# A nanobody against a bacterial cyclic nucleotide-binding protein

Our target is a bacterial protein containing a cyclic nucleotide-binding domain. The site we are looking at spans helices, strands and nearby loops, and our binder is a 124-residue nanobody.

Here is the target: MRNQDLFNQLEENRSFAAGQTIFQEGEPGDNLYIVMEGEVDILMGGGHILETVGAGGILGELALVDDKPRSATATARTDCVLAPVSRTHFLALVRLTPSFAIQVMRVMAERLRRTTNQLRD

And here is the starting nanobody: QVQLQESGGGLVQAGGSLRLSCAASEHSFGGLITGWFRQAPGKEREFVAAIYLVNGRTYYADSVKGRFTISRDNAKRTQYLQMSSLKPEDTAVYYCAAKEGFKLSTSPEGYDYWGQGTQVTVSS

In silico complex, binder last:
């Protein structure tokens, strides 16, 4: 048990069956998820699908970043395997590979651009 | 700019073991996914193994499953490829690779940073 003890506490993958709710709009959250396998639908009020997130994508980042409740509901479209990243885990990953922060910000920027384009339409 | 350096290559007899190391510059892993590719003479660079930094999940090419183990030392920002039960067909130049994105890739085109390569030769 040496220099690996900090990361022995890394969170395990979570499996969700198709149709399962990962989190609901308005509930508290302190982690984001990375989609390892499968697809996840992001829903806003009324059940409209805002986005479908596949392998390599992330979701739930807003609640981690700004400490506000979940802004949308996430539902497994297919059977999914997700990697949870808590705030503590996020900060540890940034220390190990700072580009992780840029990758998360890139996803946020892409989502912002998509929303901006929809307003123009 | 991230630079990767391999070490630990050499000559080993069939059935033997060897451990490769890969360290990235700037005291980092160079990406969320790090791994190994290899290239034998006259062949294309092929996937060997990868480890996902977020949760430690590992992935292996079918040809090395059960014989090779990828691991990491977070304090040293170093990843390792432990090779056991080596065969002459494992002879190749082994390259450390890293990518910044979140999506696993088994294609060389999916990786952002590469080491210079270290020769592994398995004698029969």
């Amino acid at each position: 048990m040496r220099n690996q003890d900090l990361f022995n506490q890394l969170e395990e993958n979570r499996s969700f069956a198709a149709g399962q709710t990962i989190f609901q709009e308005g509930e508290p959250g302190d982690n984001l998820y990375i989609v390892m396998e499968g697809e996840v639908d992001i829903l806003m009020g009324g059940g409209h699908i805002l986005e479908t997130v596949g392998a390599g994508g992330i979701l739930g980042e807003l609640a981690l970043v700004d400490d506000k409740p979940r802004s949308a509901t996430a539902t497994a479209r297919t059977d999914c395997v997700l990697a949870p990243v808590s705030r503590t885990h996020f900060l540890a990953l940034v220390r190990l590979t700072p580009s992780f922060a840029i990758q998360v910000m890139r996803v946020m920027a892409e989502r912002l651009r998509r929303t901006t384009n929809q307003l123009r339409d | 700019q991230v630079q990767l350096q391999e070490s630990g290559g050499g000559l080993v007899q069939a059935g033997g073991s060897l451990r490769l190391s890969c360290a990235a510059s700037e005291h980092s892993f160079g990406g969320l996914i790090t791994g190994w590719f290899r290239q034998a003479p006259g062949k294309e660079r092929e996937f060997v193994a990868a480890i996902y930094l977020v949760n430690g999940r590992t992935y292996y090419a079918d040809s090395v499953k059960g014989r090779f183990t990828i691991s990491r030392d977070n304090a040293k920002r170093t990843q390792y490829l432990q090779m056991s039960s080596l065969k002459p067909e494992d002879t190749a130049v082994y390259y450390c690779a890293a990518k910044e994105g979140f999506k696993l890739s088994t294609s060389p085109e999916g990786y952002d940073y590469w080491g210079q390569g270290t020769q592994v030769t398995v004698s029969s």

Every structure and binding outcome here is predicted by computer rather than measured. Numbering is sequential along each chain, without an antibody scheme. In each round, a script edits the best design so far, the current lead.

## Across the three CDR loops

Round 1 is p.Arg57Ile in CDR2, where arginine grazes target Asn13, Glu37 and Val81. In this binder, the edit has little predicted effect on binding, so we keep the starting design. Isoleucine brushes only Asn13, and binder Leu53 loses some packing. The arginine's charge seems dispensable.

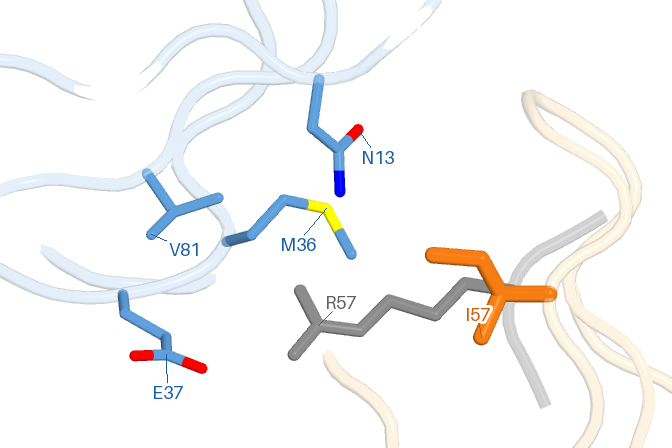
Here is p.Arg57Ile, old side chain gray and new orange, with target Asn13, Met36, Glu37 and Val81 in blue. These views use one predicted model apiece and draw its polar contacts as dashes; a bond that most other predictions lack is treated as absent in the text.

Round 2 is p.Gly101Val in CDR3, where glycine lightly touches target Gln103. This form is predicted to grip less tightly, and we drop it. Valine only skims target Gly56 and Gln103, so its branched side chain may restrict the loop while offering little in return.

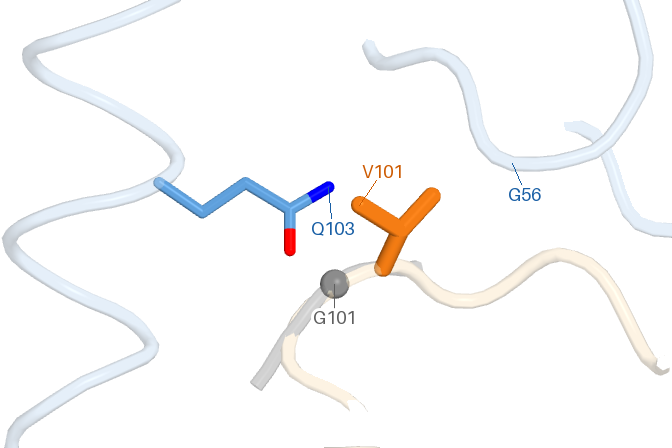
We see p.Gly101Val beside target Gly56 and Gln103.

Round 3 is p.Ser28Gly in CDR1, where serine brushes target Leu96, Thr97 and Pro98. The edit leaves predicted binding about the same and is not kept. Glycine grazes Leu96, and binder Gly30 gains a backbone hydrogen bond to target Ser99, perhaps offset by packing lost at binder Leu53 and Glu100.

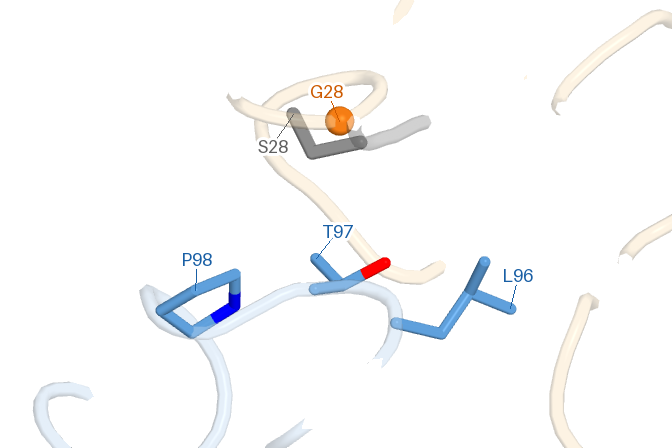
This is p.Ser28Gly with target Leu96, Thr97 and Pro98.

Round 4 is p.Phe29Leu, replacing a CDR1 ring that rests on target Leu96. The modelled interaction roughly matches that of the current lead, which stays. Leucine reaches target Leu96 and Thr97, while binder Arg77 and Glu100 lose packing. Apparently a nonaromatic hydrophobic side chain also serves here.

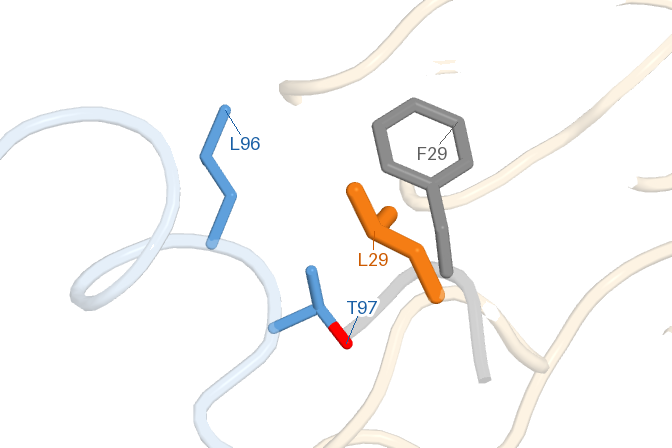
Target Leu96 and Thr97 appear beside p.Phe29Leu.

## CDR2 against target Met36 and Leu93

Round 5 is p.Leu53Lys, at a leucine nestled against target Leu93, Leu96 and Thr97. The edit is predicted to be detrimental, so leucine stays. Lysine merely grazes Thr97, the nanobody shifts, and its framework residues Asn74 and Arg77 lose their packing against Leu96. Charged lysine is probably a poor substitute on this largely hydrophobic patch.

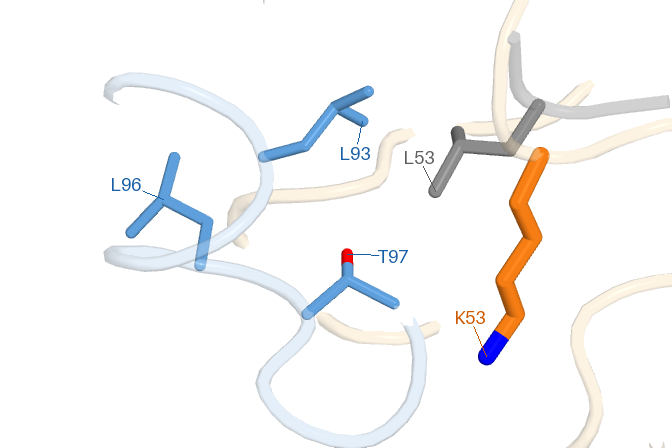
Here is p.Leu53Lys with target Leu93, Leu96 and Thr97.

Round 6 is p.Tyr52Asn, where tyrosine lies against target Met36. The predicted effect on the binder's hold? Looser, so we move on. Asparagine hardly reaches Met36 and binder Leu53 loses packing, although binder Glu100 gains a salt bridge to target Arg106. Aromatic rings pair well with methionine, and a short amide probably cannot replace that surface.

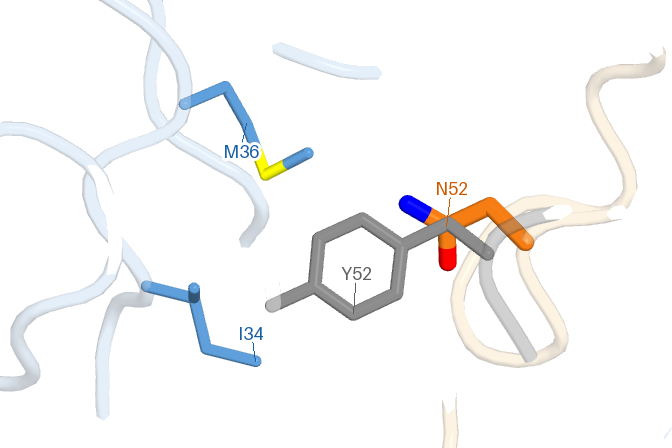
We see p.Tyr52Asn beside target Ile34 and Met36.

Round 7 is p.Leu53Ala, again at the leucine contacting target Leu93, Leu96 and Thr97. Introduced here, it impairs predicted binding and is discarded. Alanine just brushes Leu93, and the nanobody shifts. Together with lysine, this suggests that the position needs hydrophobic bulk.

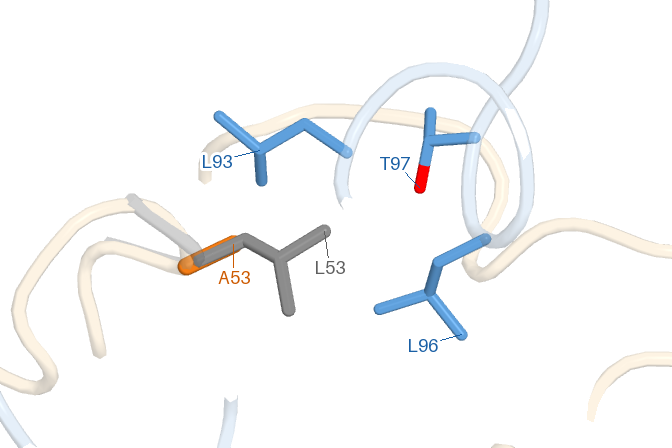
This is p.Leu53Ala with target Leu93, Leu96 and Thr97.

## Around target Gly56, Leu93 and Phe100

Round 8 is p.Phe102Thr in CDR3, where the ring presses against target Ile34, Gly56, Ile58, Phe100 and Gln103. The threonine form is predicted to grip more tightly and becomes the current lead.

Threonine still packs against Ile34 and Gly56, and it adds a hydrogen bond to the Gly56 backbone. Binder Asn74 also gains one to the backbone of target Phe7. Notice that threonine offers both a methyl and a hydroxyl, which may suit a spot where hydrophobic surface adjoins accessible backbone.

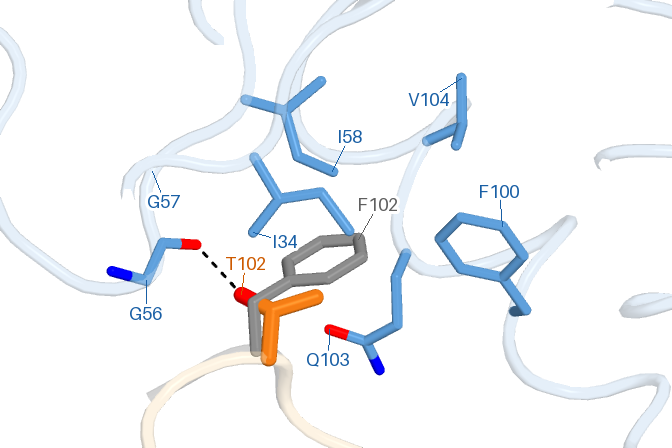
Here is p.Phe102Thr among target Ile34, Gly56, Ile58, Phe100 and Gln103.

Round 9 tries p.Leu53Ala on this new background, where leucine leans on target Leu93. The edit makes predicted binding worse, and we keep leucine. Alanine only grazes target Leu10, and binder Lys103 loses its packing with target Ala55. Lost hydrophobic reach is again a plausible cause.

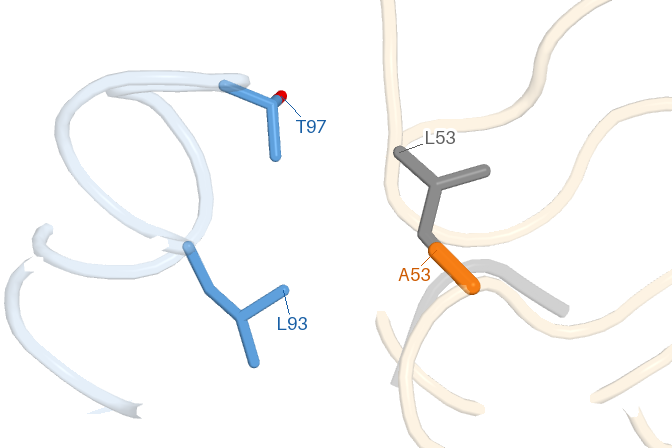
Target Leu93 and Thr97 appear beside p.Leu53Ala.

Round 10 is p.Leu32Ile in CDR1, where leucine sits against target Thr97 and Phe100. Carrying it, the binder forms a stronger modelled interaction, so this edit joins p.Phe102Thr in the current lead. Isoleucine packs against Phe100 alone, and binder Thr102 now meets that ring too, although binder Asn74 loses its bond to target Phe7. Branching nearer the backbone may help both loops settle around the ring.

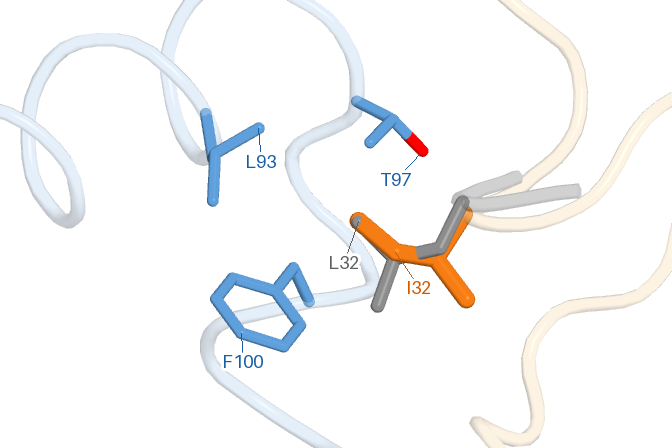
We see p.Leu32Ile with target Leu93, Thr97 and Phe100.

## Along the target's strands

Round 11 is p.Arg57Tyr, where arginine skims target Asn13 and Glu37. The edit is predicted to be roughly neutral and is not adopted. Tyrosine only brushes Asn13, as isoleucine does, which suggests a peripheral position.

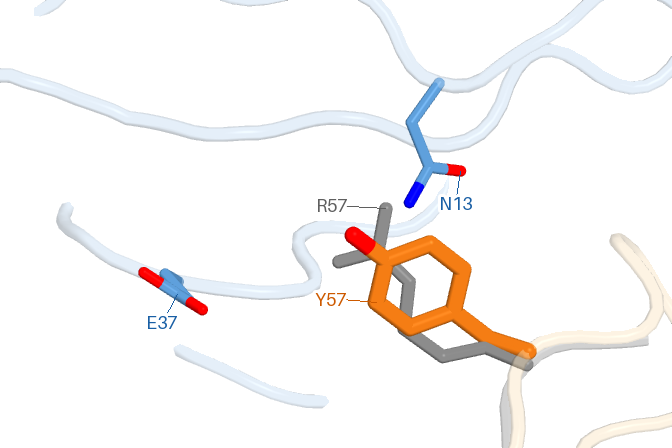
This is p.Arg57Tyr beside target Asn13 and Glu37.

Round 12 is p.Thr102Gly, where threonine contacts target Ile34, Gly56 and Phe100 and hydrogen-bonds to the Gly56 backbone. And the predicted hold? Far looser, so threonine stays. The variant cannot be placed reliably on the target, leaving us no contacts to read. Glycine presumably sacrifices both the packing and the hydrogen bond, and may make the loop floppier.

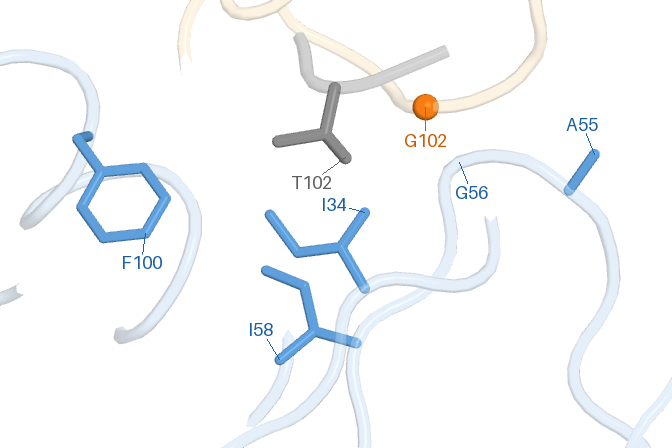
The site of p.Thr102Gly appears with target Ile34, Gly56 and Phe100.

## CDR1 near target Leu96, CDR2 near target Met36

Round 13 is p.Phe29Tyr, where phenylalanine rests on target Leu96 and their backbones share a hydrogen bond. In this binder, the edit has essentially no predicted effect, and the current lead stands. Tyrosine preserves both interactions, so its hydroxyl appears tolerated without adding anything.

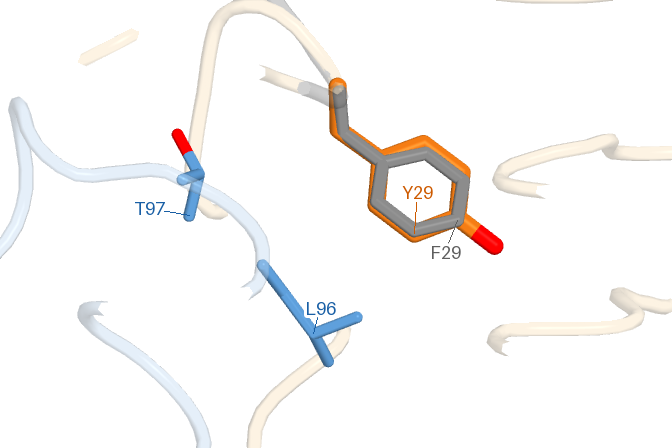
Here is p.Phe29Tyr with target Leu96 and Thr97.

Round 14 is p.Gly31Arg, at a glycine whose backbone hydrogen-bonds to target Thr97. The arginine form is predicted to grip far less tightly and is dropped. Arginine scarcely touches Thr97. Despite new packing elsewhere, binder Phe29 loses its hold on target Leu96, and binder Arg77 loses its bond to the backbone of target Arg95. Making room for a long side chain probably displaces CDR1.

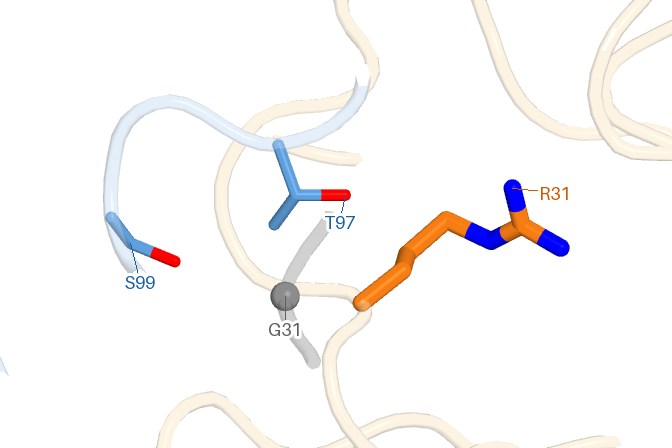
We see p.Gly31Arg beside target Thr97 and Ser99.

Round 15 is p.Tyr59Leu, where tyrosine grazes target Met36. The binder is predicted to bind much as before, and we leave the edit behind. Leucine makes no consistent contact with the target, suggesting that this ring contributes little.

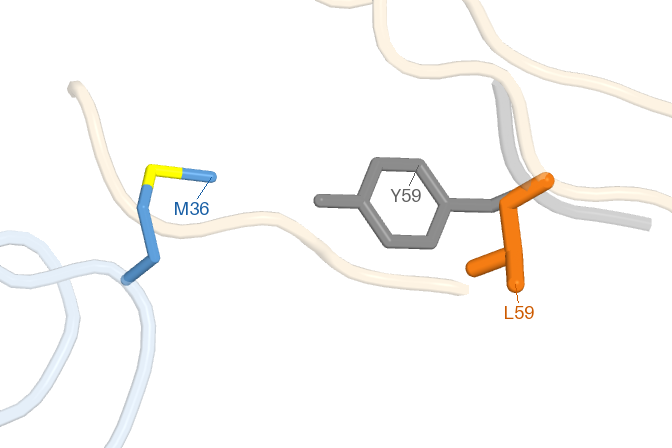
Target Met36 appears with p.Tyr59Leu.

Round 16 is p.Tyr52Gly, at the tyrosine lying against target Met36. With this edit, the computed interaction is far weaker than that of the current lead, which we retain. No dependable arrangement of the complex emerges. As with asparagine, losing the ring is the likely cause, perhaps compounded by a more flexible backbone.

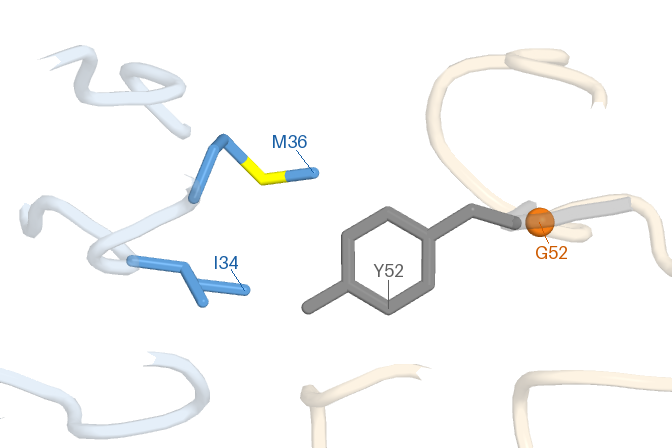
The p.Tyr52Gly variant is laid onto the earlier design's pose, beside target Ile34 and Met36.

Round 17 is p.Gly30Asp, where glycine lightly touches target Thr97. The edit is predicted to be strongly detrimental and is discarded. Aspartate only skims target Thr97 and Ser99. Binder Phe29 loses its packing and backbone bond with target Leu96, and binder Gly31 loses its bond to Thr97. Glycine may permit a close-fitting loop shape, whose loss outweighs new contacts from binder Leu53 and Arg77.

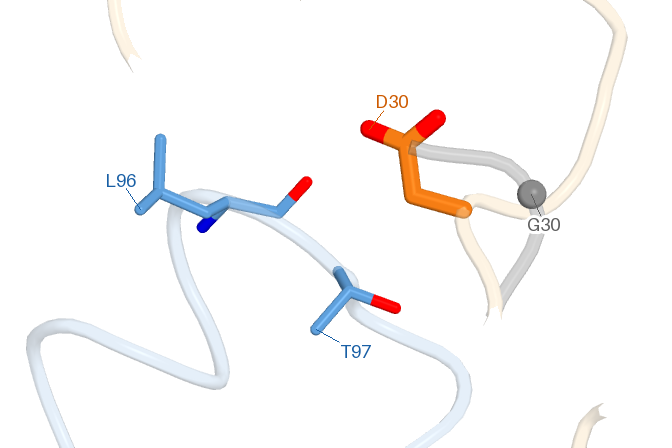
This is p.Gly30Asp beside target Leu96 and Thr97.

## The whole interface

Our best design carries p.Leu32Ile and p.Phe102Thr, and it is predicted to bind far better than the starting nanobody, with a confidently modelled interface.

Here is its sequence: QVQLQESGGGLVQAGGSLRLSCAASEHSFGGIITGWFRQAPGKEREFVAAIYLVNGRTYYADSVKGRFTISRDNAKRTQYLQMSSLKPEDTAVYYCAAKEGTKLSTSPEGYDYWGQGTQVTVSS

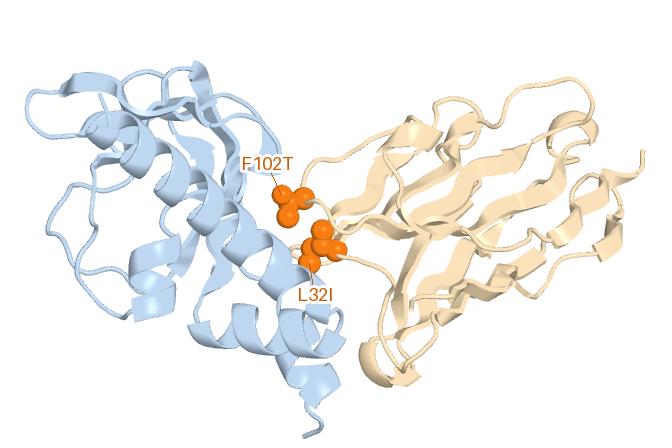
The final complex shows the target in pale blue and the binder in pale orange, with the side chains from p.Leu32Ile and p.Phe102Thr as orange spheres.

So what does this target want? The predictions favor threonine at binder position 102, a compact side chain that packs and also bonds to the backbone of target Gly56. They favor isoleucine at 32 against target Phe100, and an aromatic ring at 52 against target Met36. They also favor leucine's hydrophobic bulk at 53, although it is not a main contact in the final model. Binder Val54, Asn55, Asn74, Arg77, Glu100 and Lys103 make contacts too, but their preferences are untested.

In CDR1, the predictions favor glycines at 30 and 31, apparently to keep the backbone against target Leu96 and Thr97, while position 29 accepts phenylalanine, leucine or tyrosine. The edits tried at binder positions 57 and 59 matter little. What we should avoid, on these predictions, is bulk or charge at those CDR1 glycines, valine at 101, a tiny or charged residue at 53, and stripping away the side chain at 52 or 102.